The target is a DUF4387 domain-containing protein from Eubacteriales.

Target sequence: MKKLIDYTKILRSKNAGPLFITFDLIFNNSNDMEYVSENLKKEMIAKAYGVAENKIDIICYRVVNSIKITFPRKNISGCLADNDIYGCQQHMPLANIEI

Starting binder: SGEEEVEQVKALLRQVDEIDSEEQDELIEAFEKYLRRLIRRRGKRVVREMLSLLLREMDEFKDDPKAYAFLRRFISAIERVLQ

Predicted structure:
Amino acid sequence: MKKLIDYTKILRSKNAGPLFITFDLIFNNSNDMEYVSENLKKEMIAKAYGVAENKIDIICYRVVNSIKITFPRKNISGCLADNDIYGCQQHMPLANIEI
Amino acid sequence: SGEEEVEQVKALLRQVDEIDSEEQDELIEAFEKYLRRLIRRRGKRVVREMLSLLLREMDEFKDDPKAYAFLRRFISAIERVLQ
């Protein structure tokens, strides 16, 4: 088994407004993208982030060999306690999922 | 027919404000690889049809300079693989 990040060329997190976070996965080849699309389950993401499965959105863009994942943030972006205002550092639990 | 691919390209164009320059480079590289694979599997006719569909859709994006520039990169990639 390998970590999710080991299948990706790029794995980045971004804030999607103040309430959501988006992860962009860009792959080196279609085989890796298809493998991830088949084996990365919403329940794994839910477990890693403590969010409900039905709040997780996963979209495959096969034409550009990419997957986009979106779900609600636990901490609202922009509060003083938020040390990742832009959501750029939240990818690590996703990156470390083994599939 | 290429219609599904064109709809995915349009979806990406509508998100252009969320896609930085580095990401655009990677997506265009991936798109070109996809097109070359599609040509090997199904021939150039399907890619020519995609070009025709995208050209018809250019008016939708003409008032959004960032989206229009990104669209032209997709078109250029199609033209490169059809050479």

All structures and binding outcomes here come from computed predictions, not measurements.

## Step 1: The loop and helix 2

What does Asp20→Glu + Glu26→Phe + Leu27→Val do for the binder?

The modelled interface deteriorates sharply from the starting design. Binder positions 20 and 26 lose their salt bridges to target Arg12 and Lys9, respectively, and the shorter Val27 reaches target Val64 but no longer Ile26. Charge pairing and packing suffer together, so no single mutation can be blamed.

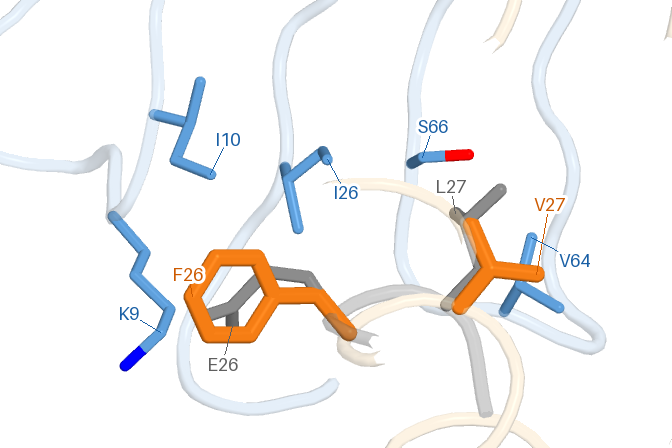
Glu26→Phe and Leu27→Val near target Lys9, Ile10, Ile26 and Val64, with old side chains gray, new ones orange and target residues blue. Throughout, dashed lines are the polar contacts of just the one model drawn; a bond that most other predictions lack is treated as absent in the text.

## Step 2: Helices 2 and 4

How does Glu29→Pro + Ala30→Leu + Phe74→Leu fare?

It is predicted to be deleterious. Binder Leu30 adds contact with target Ile26, but position 29 gives up its salt bridge to target Lys9, and position 74 leaves target Val64. Proline, lacking a backbone hydrogen-bond donor, may also disturb helix 2.

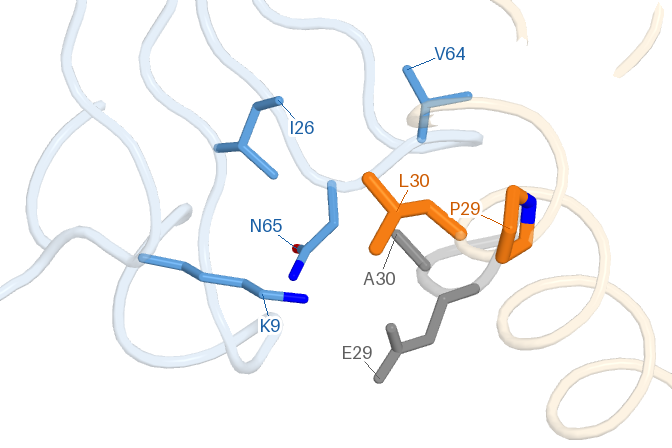
Ala30→Leu and Glu29→Pro near target Lys9, Ile26 and Val64.

## Step 3: Position 8

What follows from Gln8→Tyr in helix 1?

Predicted affinity is much lower. Binder Gln8 hydrogen-bonds to the target backbone at Cys60, Arg62 and Val63, an arrangement a bulky ring probably cannot reproduce. The variant cannot be placed reliably, so its own contacts are unknown.

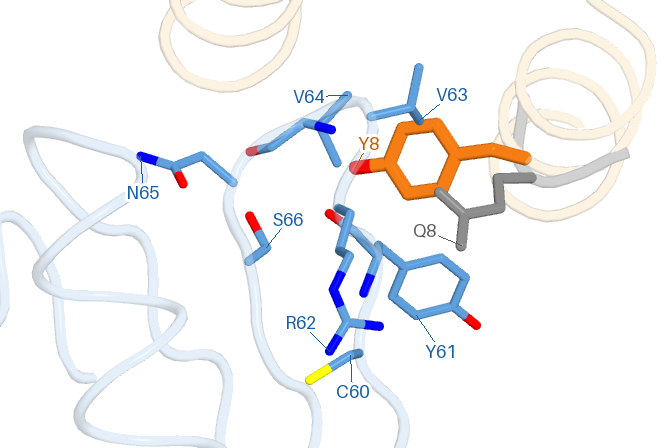
Gln8→Tyr overlaid on the earlier pose, beside target Cys60, Tyr61, Arg62 and Val63.

## Step 4: Position 5

Does Glu5→Asn, early in helix 1, matter?

It is predicted to be neutral, and the starting design stays. Either side chain rests against target Val63, suggesting that this contact needs no charge.

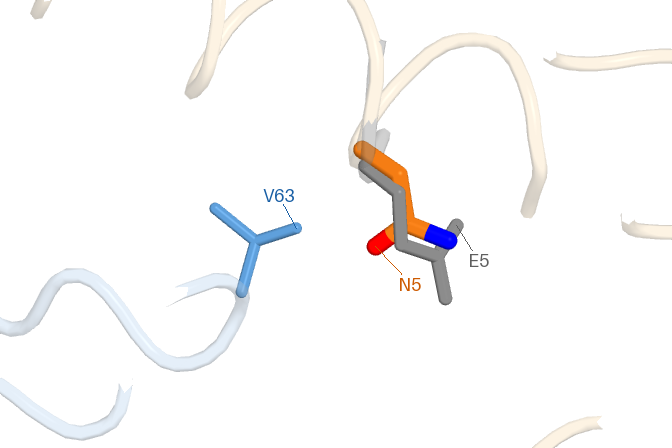
Glu5→Asn beside target Val63.

## Step 5: A ring in the loop

What happens with Ile19→Tyr?

The modelled interface improves, making this the best design so far. Isoleucine only grazes target Lys14, while tyrosine also brushes target Asp24, Tyr61 and Lys68. Binder Glu23 gains packing against target Ile26. A hydroxyl-bearing ring may suit this polar patch, though such light contacts do not fully explain the gain.

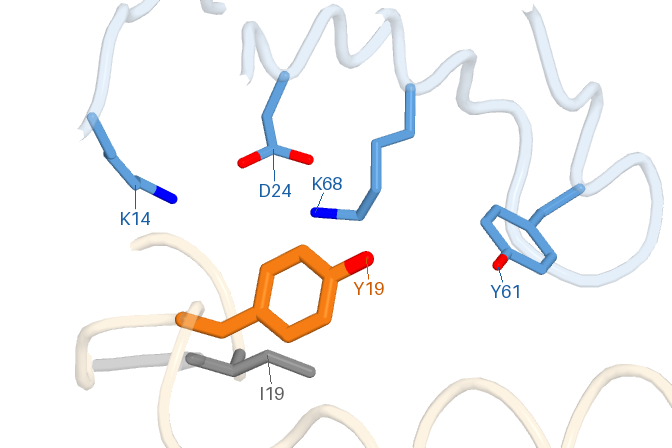
Ile19→Tyr among target Lys14, Asp24, Tyr61 and Lys68.

## Step 6: Position 5 again

How does Glu5→Asn behave with binder Tyr19 in place?

Predicted affinity again holds steady, and the mutation is not kept. Asparagine preserves the contact with target Val63. Nearby, binder Gln8 gains a hydrogen bond to the backbone of target Cys60, while binder Val9 slips off target Val63.

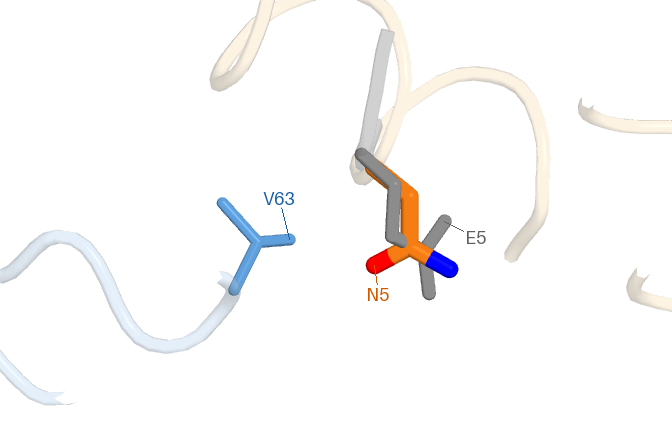
Glu5→Asn next to target Val63.

## Step 7: Position 33

What comes of Lys33→Arg in helix 2?

The swap is expected neither to help nor to hurt. Lysine skims target Asn28, and arginine skims both that residue and target Phe27. The charge is conserved and the contacts remain marginal.

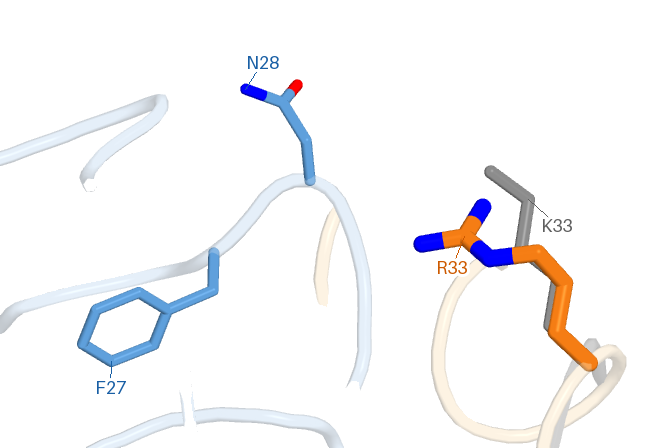
Lys33→Arg near target Phe27 and Asn28.

## Step 8: Position 22

How does helix 2 take Glu22→Leu?

The modelled interface fares about the same. Glutamate lies against target Ile10 and pairs with target Arg12, whereas leucine finds no lasting partner. The bridge may be dispensable because binder Asp20 and Glu23 also pair with that arginine.

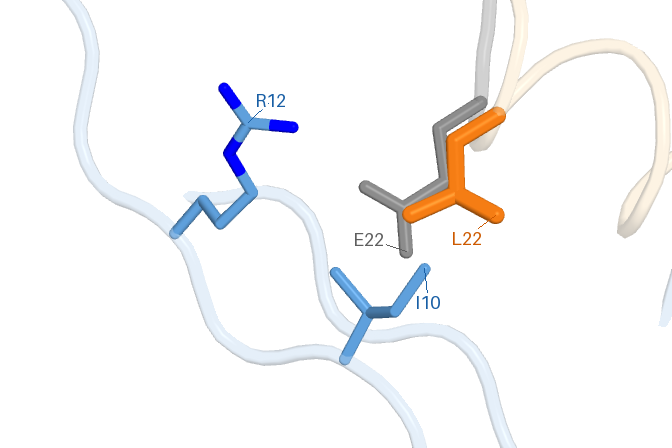
Glu22→Leu near target Ile10 and Arg12.

## Step 9: The loop and position 27

What is the effect of Tyr19→Leu + Asp20→Pro + Leu27→Asn?

Predicted affinity is lower than for the best design so far. Binder position 19 loses its light contacts, and Pro20 touches target Arg12 without the former salt bridge. Polar Asn27 keeps target Val64 but loses target Ile26. Any of these losses could contribute.

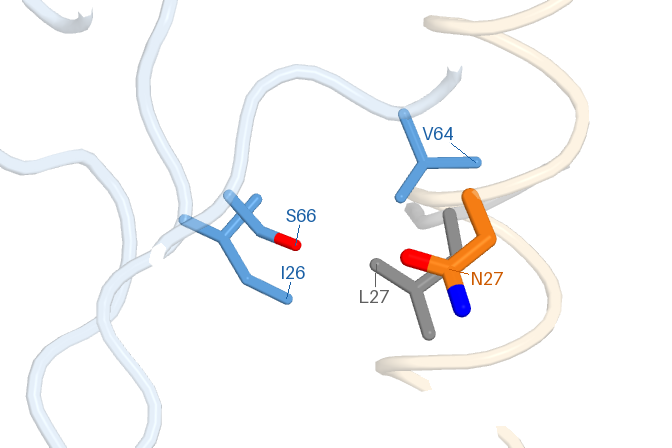
Leu27→Asn near target Ile26, Val64 and Ser66.

## Step 10: Positions 8, 18 and 27

Where does Gln8→Arg + Glu18→Pro + Leu27→Ile lead?

The set is predicted to be strongly deleterious, and no dependable binding arrangement emerges. It replaces the binder glutamine that bonds to the target backbone, the glutamate that engages target Lys14 and Lys68, and the leucine covering target Ile26 and Val64. Their effects cannot be separated.

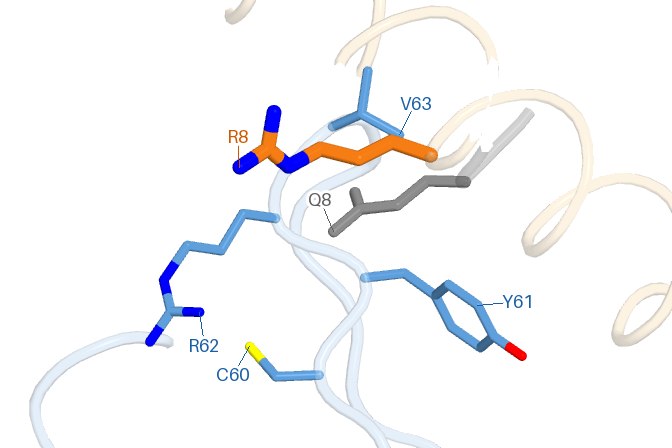
Gln8→Arg overlaid on the earlier pose, beside target Cys60, Tyr61, Arg62 and Val63.

## Step 11: Positions 11, 12 and 27

What about Ala11→Arg + Leu12→Ala + Leu27→Phe?

These mutations are expected to hurt badly. Previously, the three positions together covered target Tyr61, Val64 and Ile26. The binder now sits differently: all three meet target Phe20, and binder Arg11 pairs with target Asp57. Shrinking one leucine and enlarging the other may spoil the original fit.

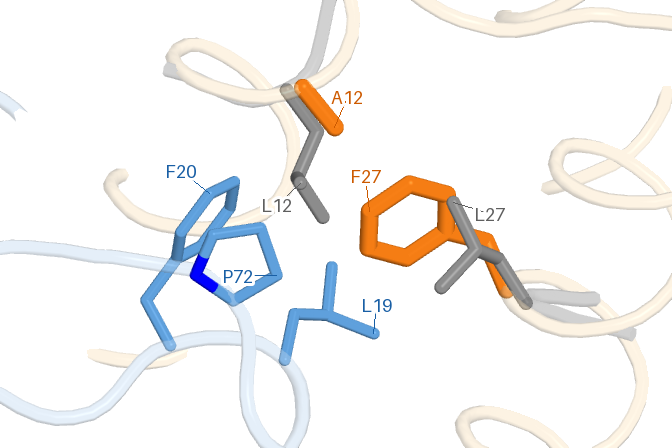
Leu27→Phe and Leu12→Ala near target Leu19, Phe20 and Pro72, with the old binder overlaid on the new pose.

## Step 12: Two lysines and a glutamine

How does Glu5→Lys + Glu18→Lys + Leu27→Gln turn out?

Predicted affinity falls steeply, and the binder's placement becomes uncertain. In the earlier arrangement, binder Lys18 would face target Lys68, plausibly turning attraction into repulsion. Binder Gln27 would also bring a polar group to hydrophobic target Ile26 and Val64.

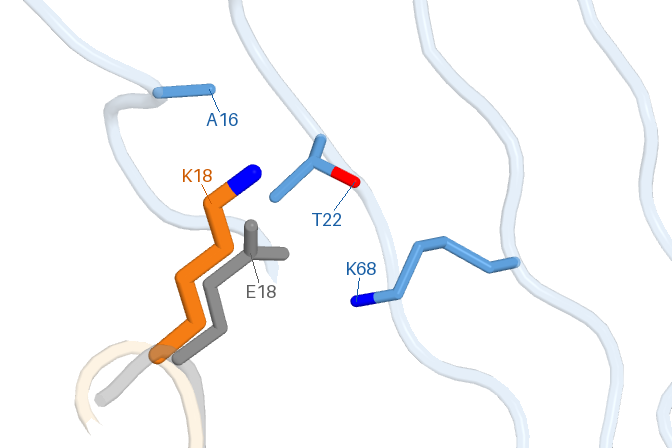
Glu18→Lys overlaid on the earlier pose, near target Ala16, Thr22 and Lys68.

## Step 13: Position 30

What does Ala30→Leu do alone?

The modelled interface deteriorates. Leucine retains alanine's contact with target Val64 and adds target Ile26, yet binder Asp20 and Glu22 both lose their salt bridges to target Arg12. The branched hydrophobic side chain may nudge helix 2 out of position.

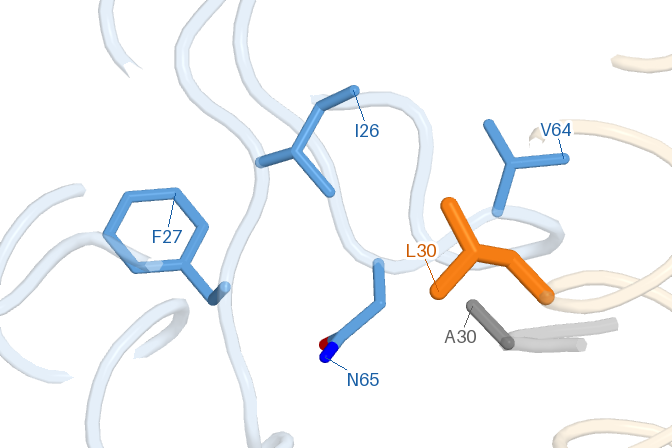
Ala30→Leu among target Ile26, Phe27, Val64 and Asn65.

## Step 14: Arginine at position 23

What results from reversing a helix 2 charge with Glu23→Arg?

It is expected to hurt greatly. Glutamate pairs with target Arg12 and Lys14 while sitting near the like-charged target Asp24. Arginine pairs with that aspartate instead, but forfeits the original bridges and the packing against target Ile10 and Ile26. A long positive side chain probably fits poorly beside the basic residues.

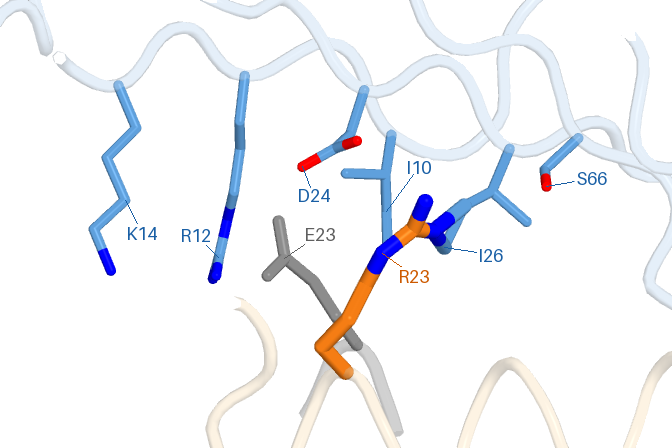
Glu23→Arg near target Arg12, Lys14, Asp24 and Ile26.

## Step 15: Serine at position 23

And what of Glu23→Ser?

This mutation is predicted to be neutral. Serine loses the salt bridges and only brushes target Ile10, Arg12 and Ile26. Relief of repulsion from target Asp24, which now hydrogen-bonds to binder Tyr19, may compensate. Lost bridges alone therefore seem insufficient to explain the arginine result.

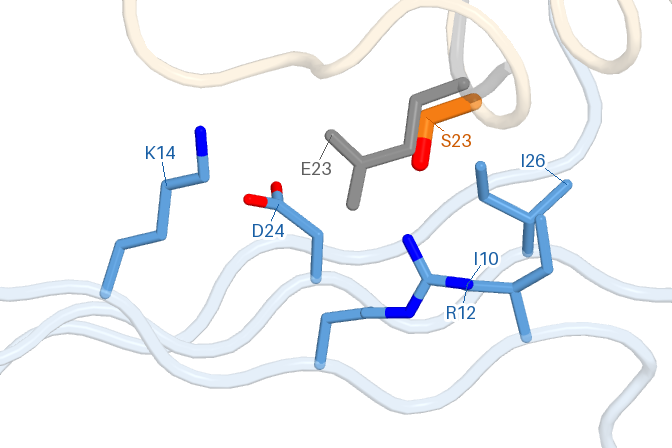
Glu23→Ser near target Ile10, Arg12, Lys14 and Asp24.

## Step 16: Along helix 2

What happens with Glu26→Ala + Ala30→Asn + Tyr34→Val?

Predicted affinity is higher, and all three join Tyr19 in the best design so far. Binder Asn30 still touches target Val64, but adds contact with target Asn65 and hydrogen bonds to the target backbone at Phe27 and Val64. Binder Ala26 keeps only target Ile26, and binder Val34 only target Val63.

Target Lys9 now pairs with binder Glu29 instead of Glu26, and binder Arg37 hydrogen-bonds to target Ser30. The new backbone bonds are a plausible source of the gain, but no variant isolates them.

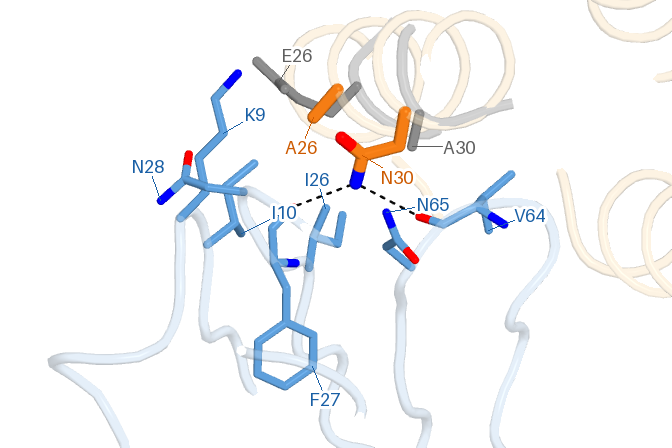
Ala30→Asn and Glu26→Ala near target Lys9, Ile26, Phe27, Val64 and Asn65.

## Step 17: Positions 15, 18 and 22

How does Gln15→Ile + Glu18→Asp + Glu22→Lys compare?

Predicted affinity is essentially unchanged, and the set is not kept. Binder Ile15 trades hydrogen bonds to target Tyr61 and Lys68 for packing against that lysine. Binder Asp18 preserves the bridge to target Lys68 and adds a backbone hydrogen bond with target Arg12. This may offset the bridges lost at binder positions 20, 22 and 23.

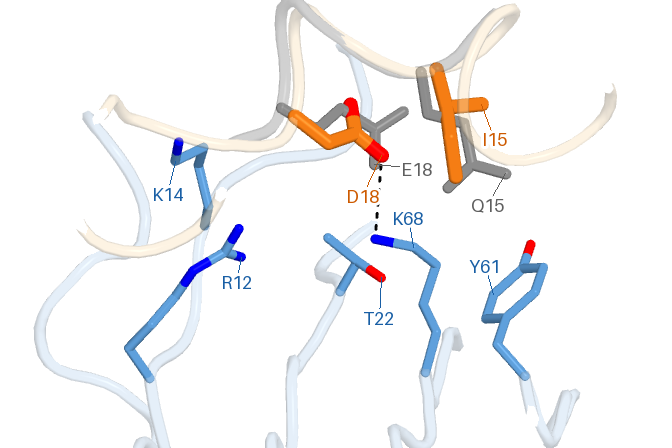
Glu18→Asp and Gln15→Ile near target Arg12, Lys14, Tyr61 and Lys68.

## Step 18: A charge in the loop

What does Tyr19→Lys bring?

The modelled interface is no better or worse, so tyrosine stays. Where the ring rests against target Asp24, lysine forms a salt bridge, but it also approaches target Lys14 and Lys68. Attraction and repulsion may roughly cancel.

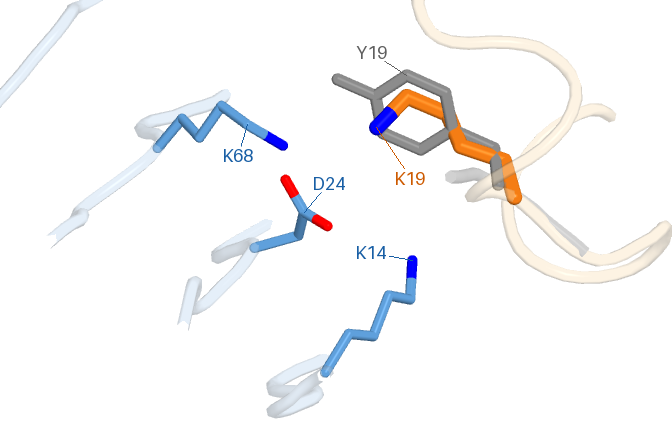
Tyr19→Lys among target Lys14, Asp24 and Lys68.

## What the predictions favor

The best design overall carries Ile19→Tyr + Glu26→Ala + Ala30→Asn + Tyr34→Val, and its predicted affinity is far higher than at the start.

Final binder: SGEEEVEQVKALLRQVDEYDSEEQDALIENFEKVLRRLIRRRGKRVVREMLSLLLREMDEFKDDPKAYAFLRRFISAIERVLQ

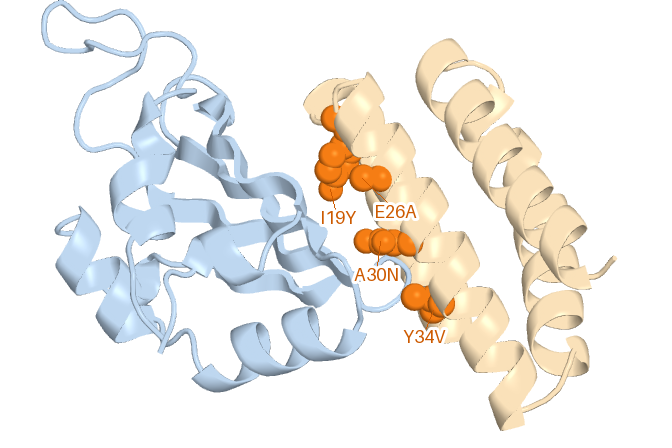
The final complex, with the target pale blue, the binder pale orange and side chains that differ from the start as orange spheres.

The predictions favor a hydrophobic center, with binder Leu12, Leu27 and Phe31 covering target Ile26, Tyr61, Val63 and Val64. Every variant replacing Leu27 fares worse, though always alongside other mutations. Around this center, they favor amides that reach the target backbone: glutamine at binder position 8, and asparagine at 30 together with small residues at 26 and 34. At loop position 19, tyrosine is preferred to isoleucine, and lysine does about as well as tyrosine.

Acidic binder residues at 18, 20, 22, 23 and 29 complement target Lys9, Arg12, Lys14 and Lys68, although several of these bridges are dispensable. Binder positions 5 and 33 tolerate the substitutions tried. The predictions argue most directly against tyrosine at binder position 8, leucine at 30 and arginine at 23.